# An antibody Fv against a viral NFACT RNA-binding domain

A lysine on a target loop, next to a phenylalanine, sits between acidic side chains from both chains of the starting antibody. The target is an NFACT RNA-binding domain-containing protein from a viral metagenome. Every structure and binding outcome here is predicted, not measured.

Target: MKTLYIDNYTYRIGANAKENDQLIESSDKLDTWFHLDDLPSCHGIINCPIDKLSKQIIYLCAINIKKNSKFKKICNVKVVYTQIENIKKTDKLGEVQLLKKCKTILV

Starting Fv: VH: QVHLQQSGAELLRPGTSVKMSCKASGYNIRSYLIGWTKQRPGHGLEWIGDIAASYGVANYNEKFKGKATLTADKSSSTAYMQFSSLTSEDSAIYYCAREIDGYSYDGVDYYWGQGTSVTVSS VL: DIILTQDELSNPVTSGESVSISCRSSKSVVNDLGNNKLNWFLQRPGQSPQLLIYLGSYLDSGVSDRFSGSGSGTDFTLEISRVKAEDVGVYYCQQDLLDPYTFGGGTKLEIK

Predicted structure:
């Protein structure tokens, strides 16, 4: 589990499927979750509601997901982000289902 | 059932080129990189590079840059590797493989194709 | 480039014994998340490589629990308990931390 401090927020990143599940379970419903769009990646969660995040903080959260993936050298990778209340864990370790259309950023 | 089916053996002359294929089934080729590896007798395994079919972007081992060209066709779920200016040192078995991400819920499996034997005879 | 060094086994192994295979890396293979980007493959005679262990210690789906991986950073070990005839082949470690990804030279396992 990696922890970054961004402004007054704590950004946590799961290192494997088990940590990703634990991270989601321990997070508040209004925390913001980050993941590569429809690609395998670690999960990042910042303890801040999505509407209070600056574009700069969103970018930093997203780039840290990409750089820890097999897609790190590719330009303009799509990252999805939404509040924890809008995702649901599946039966598969480290997998989530999106409950609604989510915001995206290219990094 | 993830499967990578590679094209058949090739017998080629020096100075020519070859393009071999790797057809993926049982998963979405867009979601993983396809890596390519060279194996010569007595020389072990050498990573050539990989390609992200979702983005059409390849990364190369510098040793093979300019020698190998990696492409992918998402509609046919097929990755390709082209070798140019063939020499006897290019005689090897070439494998494609779905690379590991470490986050996958389906057991990550590094699925390898059966290999394409390339023989360059002088 | 990251160089991976594997030792040779000095003798064929008796069926049913345990064996350890080493892999040493010229640089740490730990990523920013603390994962060991170190994989183990078995290539049986005439076959493609098969993944056994990923991230240094995780057993791949469908692989026998007679296989286990340990170590971190630069020193890794693959252990095989109760060696069987089906375990014969060449064992490779691979790092996928930094491009170019590299393999060890291989360790041949033979049964007498």
């Amino acid at each position: 589990m990696k922890t970054l401090y961004i402004d007054n927020y704590t950004y946590r990143i799961g290192a494997n499927a088990k940590e990703n599940d634990q991270l989601i379970e321990s997070s508040d419903k209004l925390d913001t979750w980050f993941h590569l769009d429809d690609l395998p990646s670690c999960h990042g969660i910042i303890n801040c509601p999505i509407d209070k995040l600056s574009k700069q903080i969103i970018y930093l959260c997203a780039i840290n997901i990409k750089k820890n993936s097999k897609f790190k050298k590719i330009c303009n990778v799509k990252v999805v982000y939404t509040q924890i209340e809008n995702i649901k864990k599946t039966d598969k370790l480290g997998e989530v289902q999106l409950l609604k259309k989510c915001k995206t950023i290219l990094v | 059932q993830v499967h990578l089916q590679q094209s058949g053996a090739e017998l080629l002359r020096p100075g020519t080129s070859v393009k071999m294929s790797c057809k993926a089934s049982g998963y979405n080729i867009r979601s993983y990189l396809i890596g390519w590896t060279k194996q010569r007798p007595g020389h072990g395994l050498e990573w050539i590079g990989d390609i992200a079919a979702s983005y059409g972007v390849a990364n190369y081992n510098e040793k093979f840059k300019g020698k190998a060209t990696l492409t992918a066709d998402k509609s046919s779920s097929t990755a390709y590797m082209q070798f140019s200016s063939l020499t006897s040192e290019d005689s090897a078995i070439y494998y494609c493989a779905r690379e590991i991400d470490g986050y996958s819920y389906d057991g990550v499996d590094y699925y390898w194709g059966q290999g394409t034997s390339v023989t360059v005879s002088s | 480039d990251i160089i991976l060094t594997q030792d040779e086994l000095s003798n064929p192994v008796t069926s049913g014994e345990s064996v350890s295979i080493s892999c040493r890396s010229s640089k740490s293979v730990v990523n920013d998340l603390g994962n060991n980007k170190l994989n183990w493959f078995l290539q049986r005679p005439g076959q493609s490589p098969q993944l056994l262990i990923y991230l240094g210690s995780y057993l791949d789906s469908g692989v026998s629990d007679r296989f286990s991986g340990s170590g971190s950073g630069t020193d890794f070990t693959l252990e095989i308990s109760r060696v069987k005839a089906e375990d014969v082949g060449v064992y490779y470690c691979q790092q996928d931390l930094l491009d170019p990804y590299t393999f060890g030279g291989g360790t041949k396992l033979e049964i007498k």

That lysine is K70. Binder residues carry VH or VL and are numbered sequentially along each chain; unprefixed residues are the target's. Each candidate is built on, and compared with, the current lead.

## VH S31K, VH Y105G and VL Y58D

This candidate is a better predicted binder and becomes the current lead. VH S31 only grazes the target, whereas lysine forms a salt bridge with D38 and packs against P40. Removing the tyrosines gives up packing on K92 and E95 and a hydrogen bond to N16. The new charge pair plausibly outweighs those losses, though no mutation is isolated.

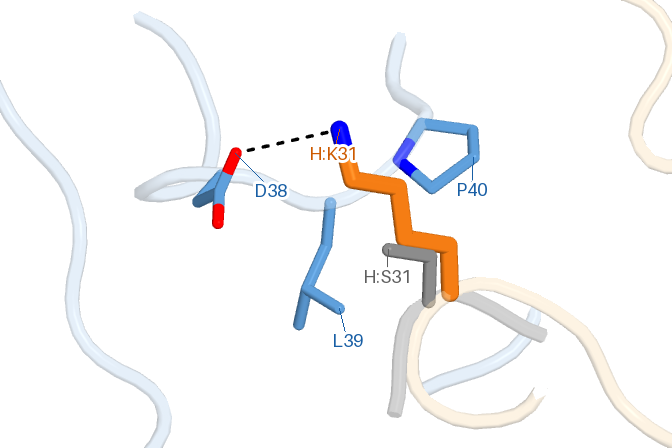
VH S31K near D38, L39 and P40, with the old side chain gray, the new one orange and target residues blue. These views use one predicted model apiece and draw its polar contacts as dashes; some don't hold up in repeat predictions, and the text doesn't count them.

## VH L33I, VH D101S, VL D96E and VL D99E

The result is a much poorer predicted binder. All four positions keep their partners, including the salt bridges to K70 and K73. Elsewhere, VL Y101 loses its hydrogen bond to K70 and VH Y103 leaves A15. Altered branching and longer acids may displace neighbors, but the contacts hardly explain so large a drop.

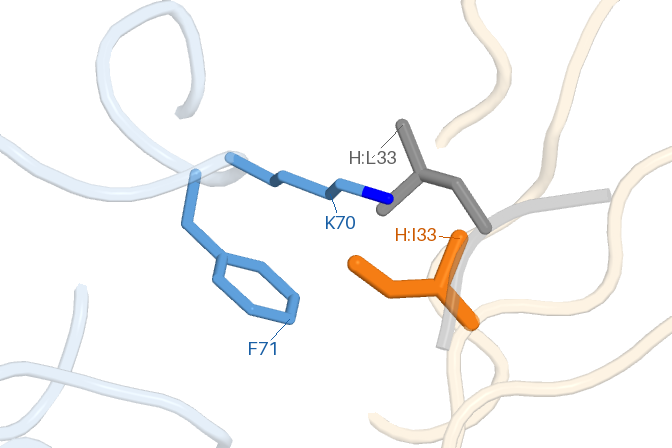
VH L33I beside K70 and F71.

## VL D32H and VL D96K

These mutations give a much poorer predicted binder. In the current lead, VL D32 pairs with K67 and VL D96 with K70; afterward, the complex cannot be placed reliably. Removing both acids and setting a positive charge opposite K70 probably clashes with this lysine-rich surface.

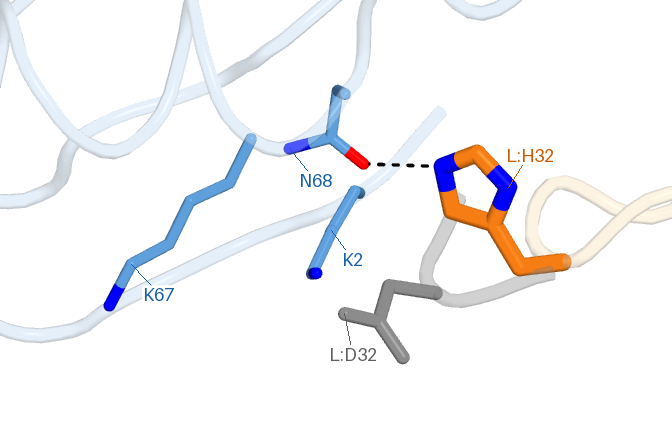
VL D32H near K2, K67 and N68.

## VH Y103E and VL L33W

Together they make a much poorer predicted binder. Tryptophan keeps the leucine's contacts and adds a hydrogen bond to N68. Glutamate retains only A15, losing the tyrosine's packing on S41 and C42 and its bond to the N68 backbone. A charge may be a poor substitute for a ring here, although tryptophan's bulk could also hurt.

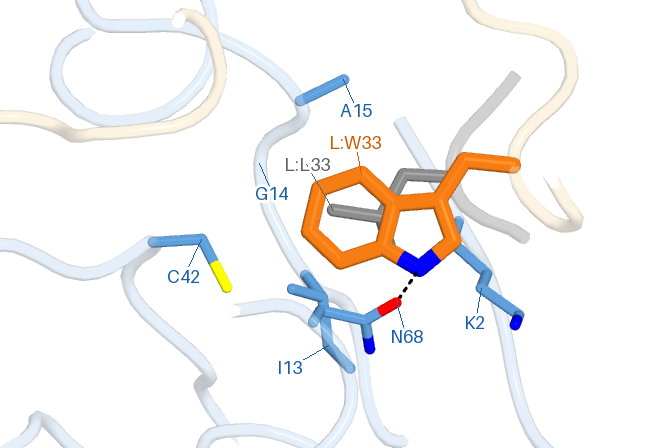
VL L33W among K2, I13, G14, A15, C42 and N68.

## VH K31D and VL Y101I

This candidate is a much poorer predicted binder. Aspartate forfeits the D38 salt bridge and brings a like charge nearby, while isoleucine cannot hydrogen-bond to K70. That lysine trades VL D96 for VH D50 and VH E99, and VH Y55 slips off F71 and I74. The replacement salt bridges apparently do not compensate.

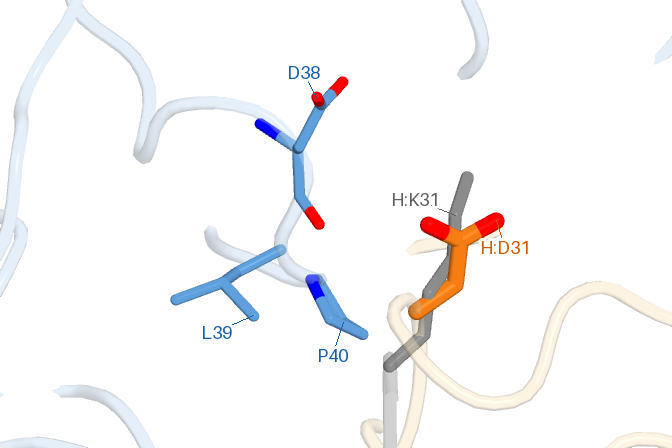
VH K31D near D38, L39 and P40.

## VH K31M, VH L33M and VL D99Y

A poorer predicted binder results. VH M33 still covers K70 and F71, and VH M31 rests against D38, but the salt bridges to D38 and K73 disappear. Nonpolar contact seems an inadequate replacement for charge pairing.

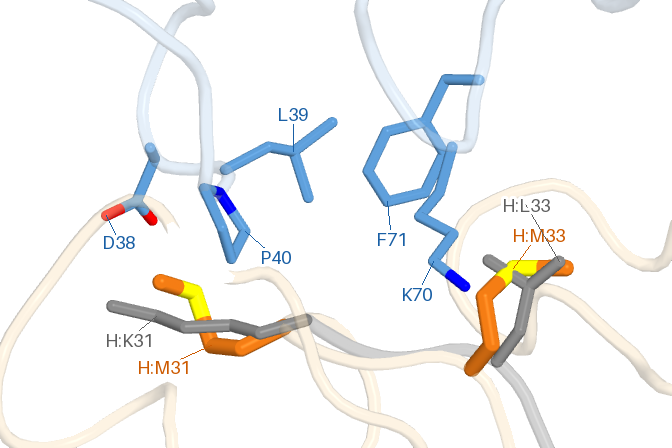
VH K31M and VH L33M with D38, L39, P40, K70 and F71.

## VH Y32F, VH Y55N and VL L33F

This combination is a poorer predicted binder. The tyrosine at VH 55 spans L39, F71, I74 and V77; small, polar asparagine reaches only L39, which probably matters most. VH F32 also lets go of P40, VL F33 exchanges C42 for G14, and VH K31 switches from D38 to E95.

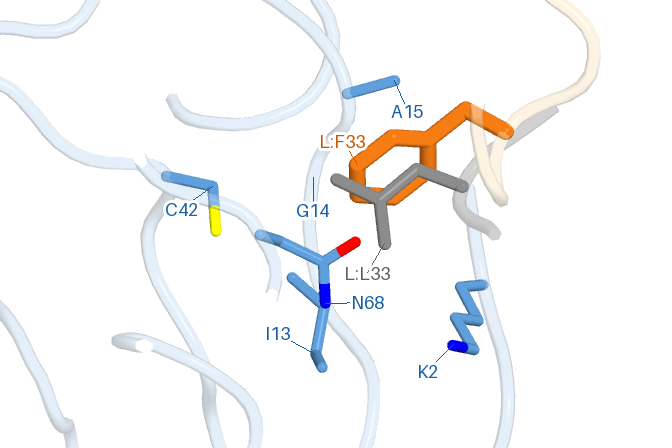
VL L33F among K2, I13, G14, A15, C42 and N68.

## VH Y55F and VH S104E

The pair yields a better predicted binder and is carried forward. Phenylalanine covers the same hydrophobic patch, so the hydroxyl appears dispensable. Glutamate packs on P40, which serine only brushes, while VH D101 moves from P40 to S69 and K70, hydrogen-bonding to the latter's backbone. Either mutation could be responsible.

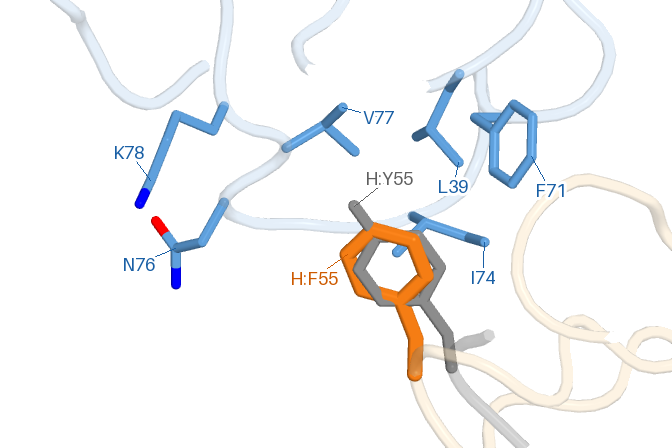
VH Y55F with L39, F71, I74, N76, V77 and K78.

## VH N59S, VH D101N, VL L97F and VL D99Y

This set produces a much poorer predicted binder. VH N101 returns to P40, abandoning S69 and K70. Tyrosine again removes the K73 salt bridge, and VL 97 loses its backbone bond to K72; VH 59 contributes little either way. The likely cost is a looser hold on the lysine-rich loop.

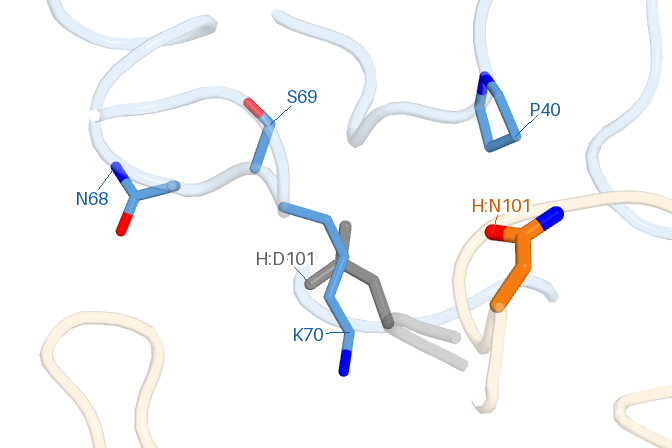
VH D101N near P40, N68, S69 and K70.

## VH I100R and VH G105I

The candidate is a poorer predicted binder. VH 100 stays marginal to K70, while isoleucine at VH 105 gains packing on A17 and L93. However, VH D101 loses its bond to K70, and VH E104 approaches the like-charged E95. The added bulk may distort the loop.

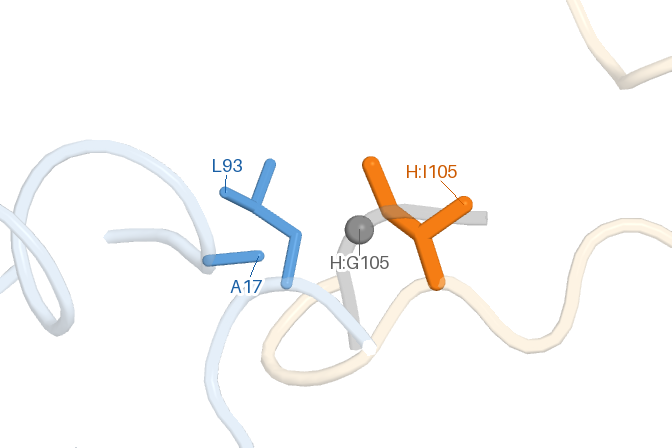
VH G105I beside A17 and L93.

## VH K31S, VH I100V and VL L33F

Here we get a much poorer predicted binder. Restoring serine removes the D38 salt bridge, phenylalanine again misses C42, and VH 100 remains peripheral. The decline fits a preference for lysine at VH 31, though the other mutations may share the cost.

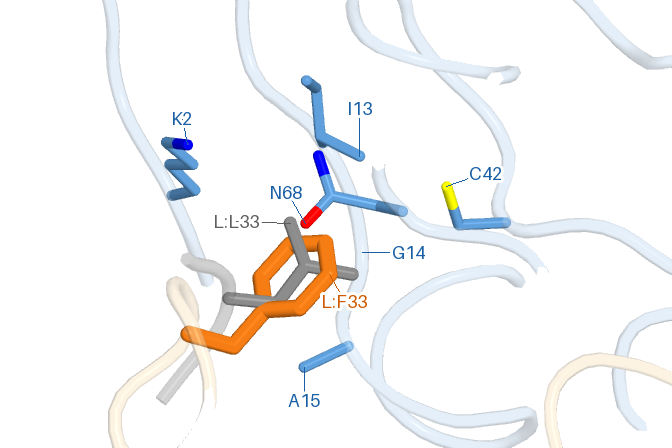
VL L33F with K2, I13, G14, A15, C42 and N68.

## VH S54K, VH E99P, VH G102Y and VH Y103F

This candidate is a better predicted binder and takes over as the current lead. Unlike the glycine, VH Y102 engages the target, packing on N16 and taking over the backbone bond to A17 from VH 103. VH F103 keeps A15, S41 and C42 but releases N68. VH K54 and VH P99 make little contact, while VH I100 gains a backbone bond to K70 and VH D101 shifts back to P40. Proline may help settle this rearranged loop.

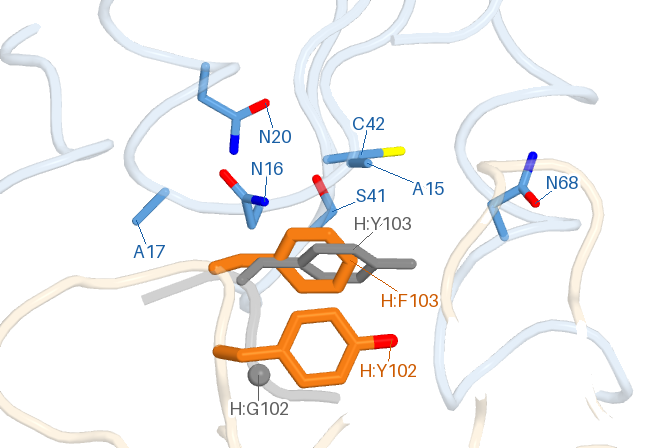
VH Y103F and VH G102Y with A15, N16, A17, N20, S41, C42 and N68.

## VH R30T, VL K37M and VL L97D

Predicted binding is about the same, so the current lead stays. VH 30 and VL 97 remain on the fringe. Methionine removes a positive charge near K70, but VH Y102 loses N16; these effects may cancel or simply be small.

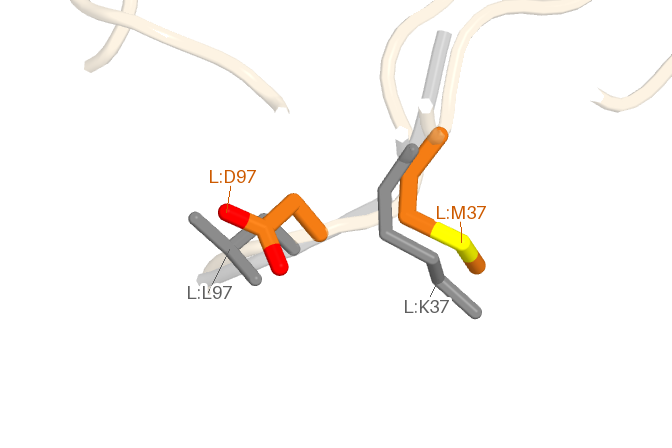
VL L97D and VL K37M, with no target residue close enough to draw.

## VH F103T, VL D32E, VL L33Y and VL N35F

These make a much poorer predicted binder. Threonine gains hydrogen bonds at N20 and S41, VL E32 pairs with K2, and VL Y33 bonds to N68. Yet VH 103 leaves A15, VL 33 leaves I13, and VL F35 cannot make asparagine's bond to the A15 backbone. Fit around A15 seems to outweigh extra polar contacts.

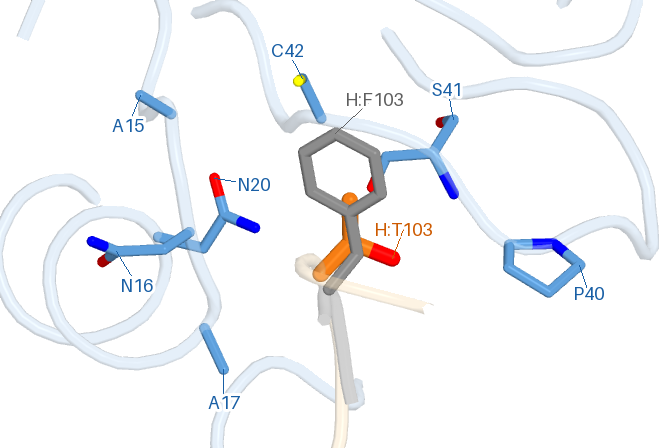
VH F103T near A15, N16, A17, N20, P40, S41 and C42.

## VH F55H, VH F103H, VH E104R and VL L97G

The outcome is a much poorer predicted binder. Arginine turns the repulsion with E95 into a salt bridge, and VL 97 stays peripheral. But VH H55 loses F71, I74 and V77, and VH H103 loses A15. Histidine is probably too small and polar to replace these phenylalanines.

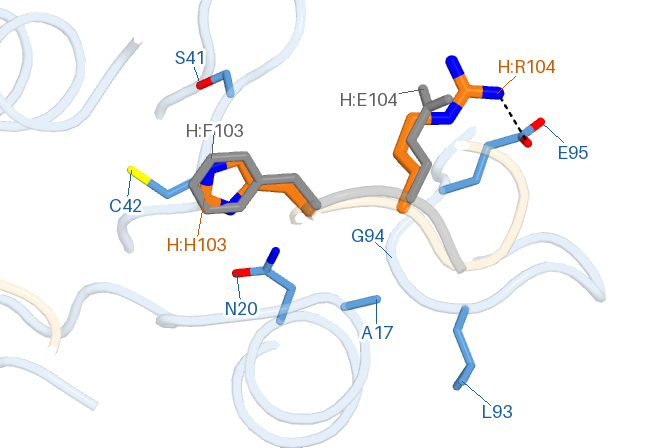
VH F103H and VH E104R with A17, N20, S41, C42, L93, G94 and E95.

## What this target wants

The best design carries VH S31K, S54K, Y55F, E99P, G102Y, Y103F, S104E and Y105G, plus VL Y58D. It is a much better predicted binder than the start, with a confidently modelled interface.

Final Fv: VH: QVHLQQSGAELLRPGTSVKMSCKASGYNIRKYLIGWTKQRPGHGLEWIGDIAAKFGVANYNEKFKGKATLTADKSSSTAYMQFSSLTSEDSAIYYCARPIDYFEGDGVDYYWGQGTSVTVSS VL: DIILTQDELSNPVTSGESVSISCRSSKSVVNDLGNNKLNWFLQRPGQSPQLLIYLGSDLDSGVSDRFSGSGSGTDFTLEISRVKAEDVGVYYCQQDLLDPYTFGGGTKLEIK

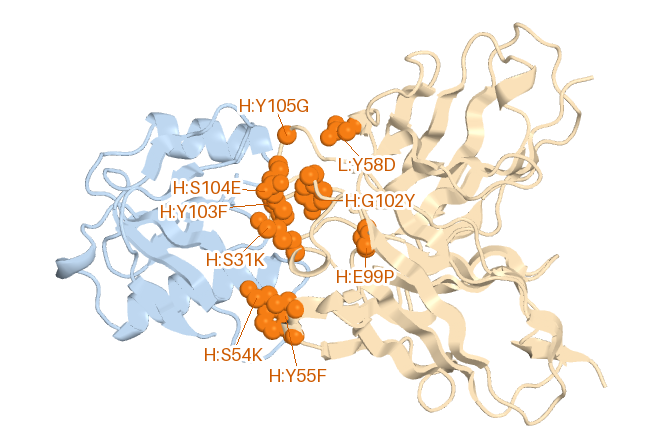
The final complex, with the target pale blue, the binder pale orange and side chains that differ from the start as orange spheres.

Because mutations come in groups, individual preferences are inferences. The predictions favor phenylalanine or tyrosine at VH 55, over L39, F71, I74 and V77, and at VH 103, against A15, S41 and C42. They favor lysine at VH 31 opposite D38 and aspartate at VL 99 opposite K73. Leucines suit VH 33, on K70 and F71, and VL 33, on I13 and A15. VL N35 and VH Y102 hydrogen-bond to the backbone at A15 and A17, and glycine suits VH 105.

They disfavor smaller polar replacements for the aromatics at VH 55 and VH 103, bulky rings at VL 33, and removing or reversing the charges that complement D38 and the target's lysines.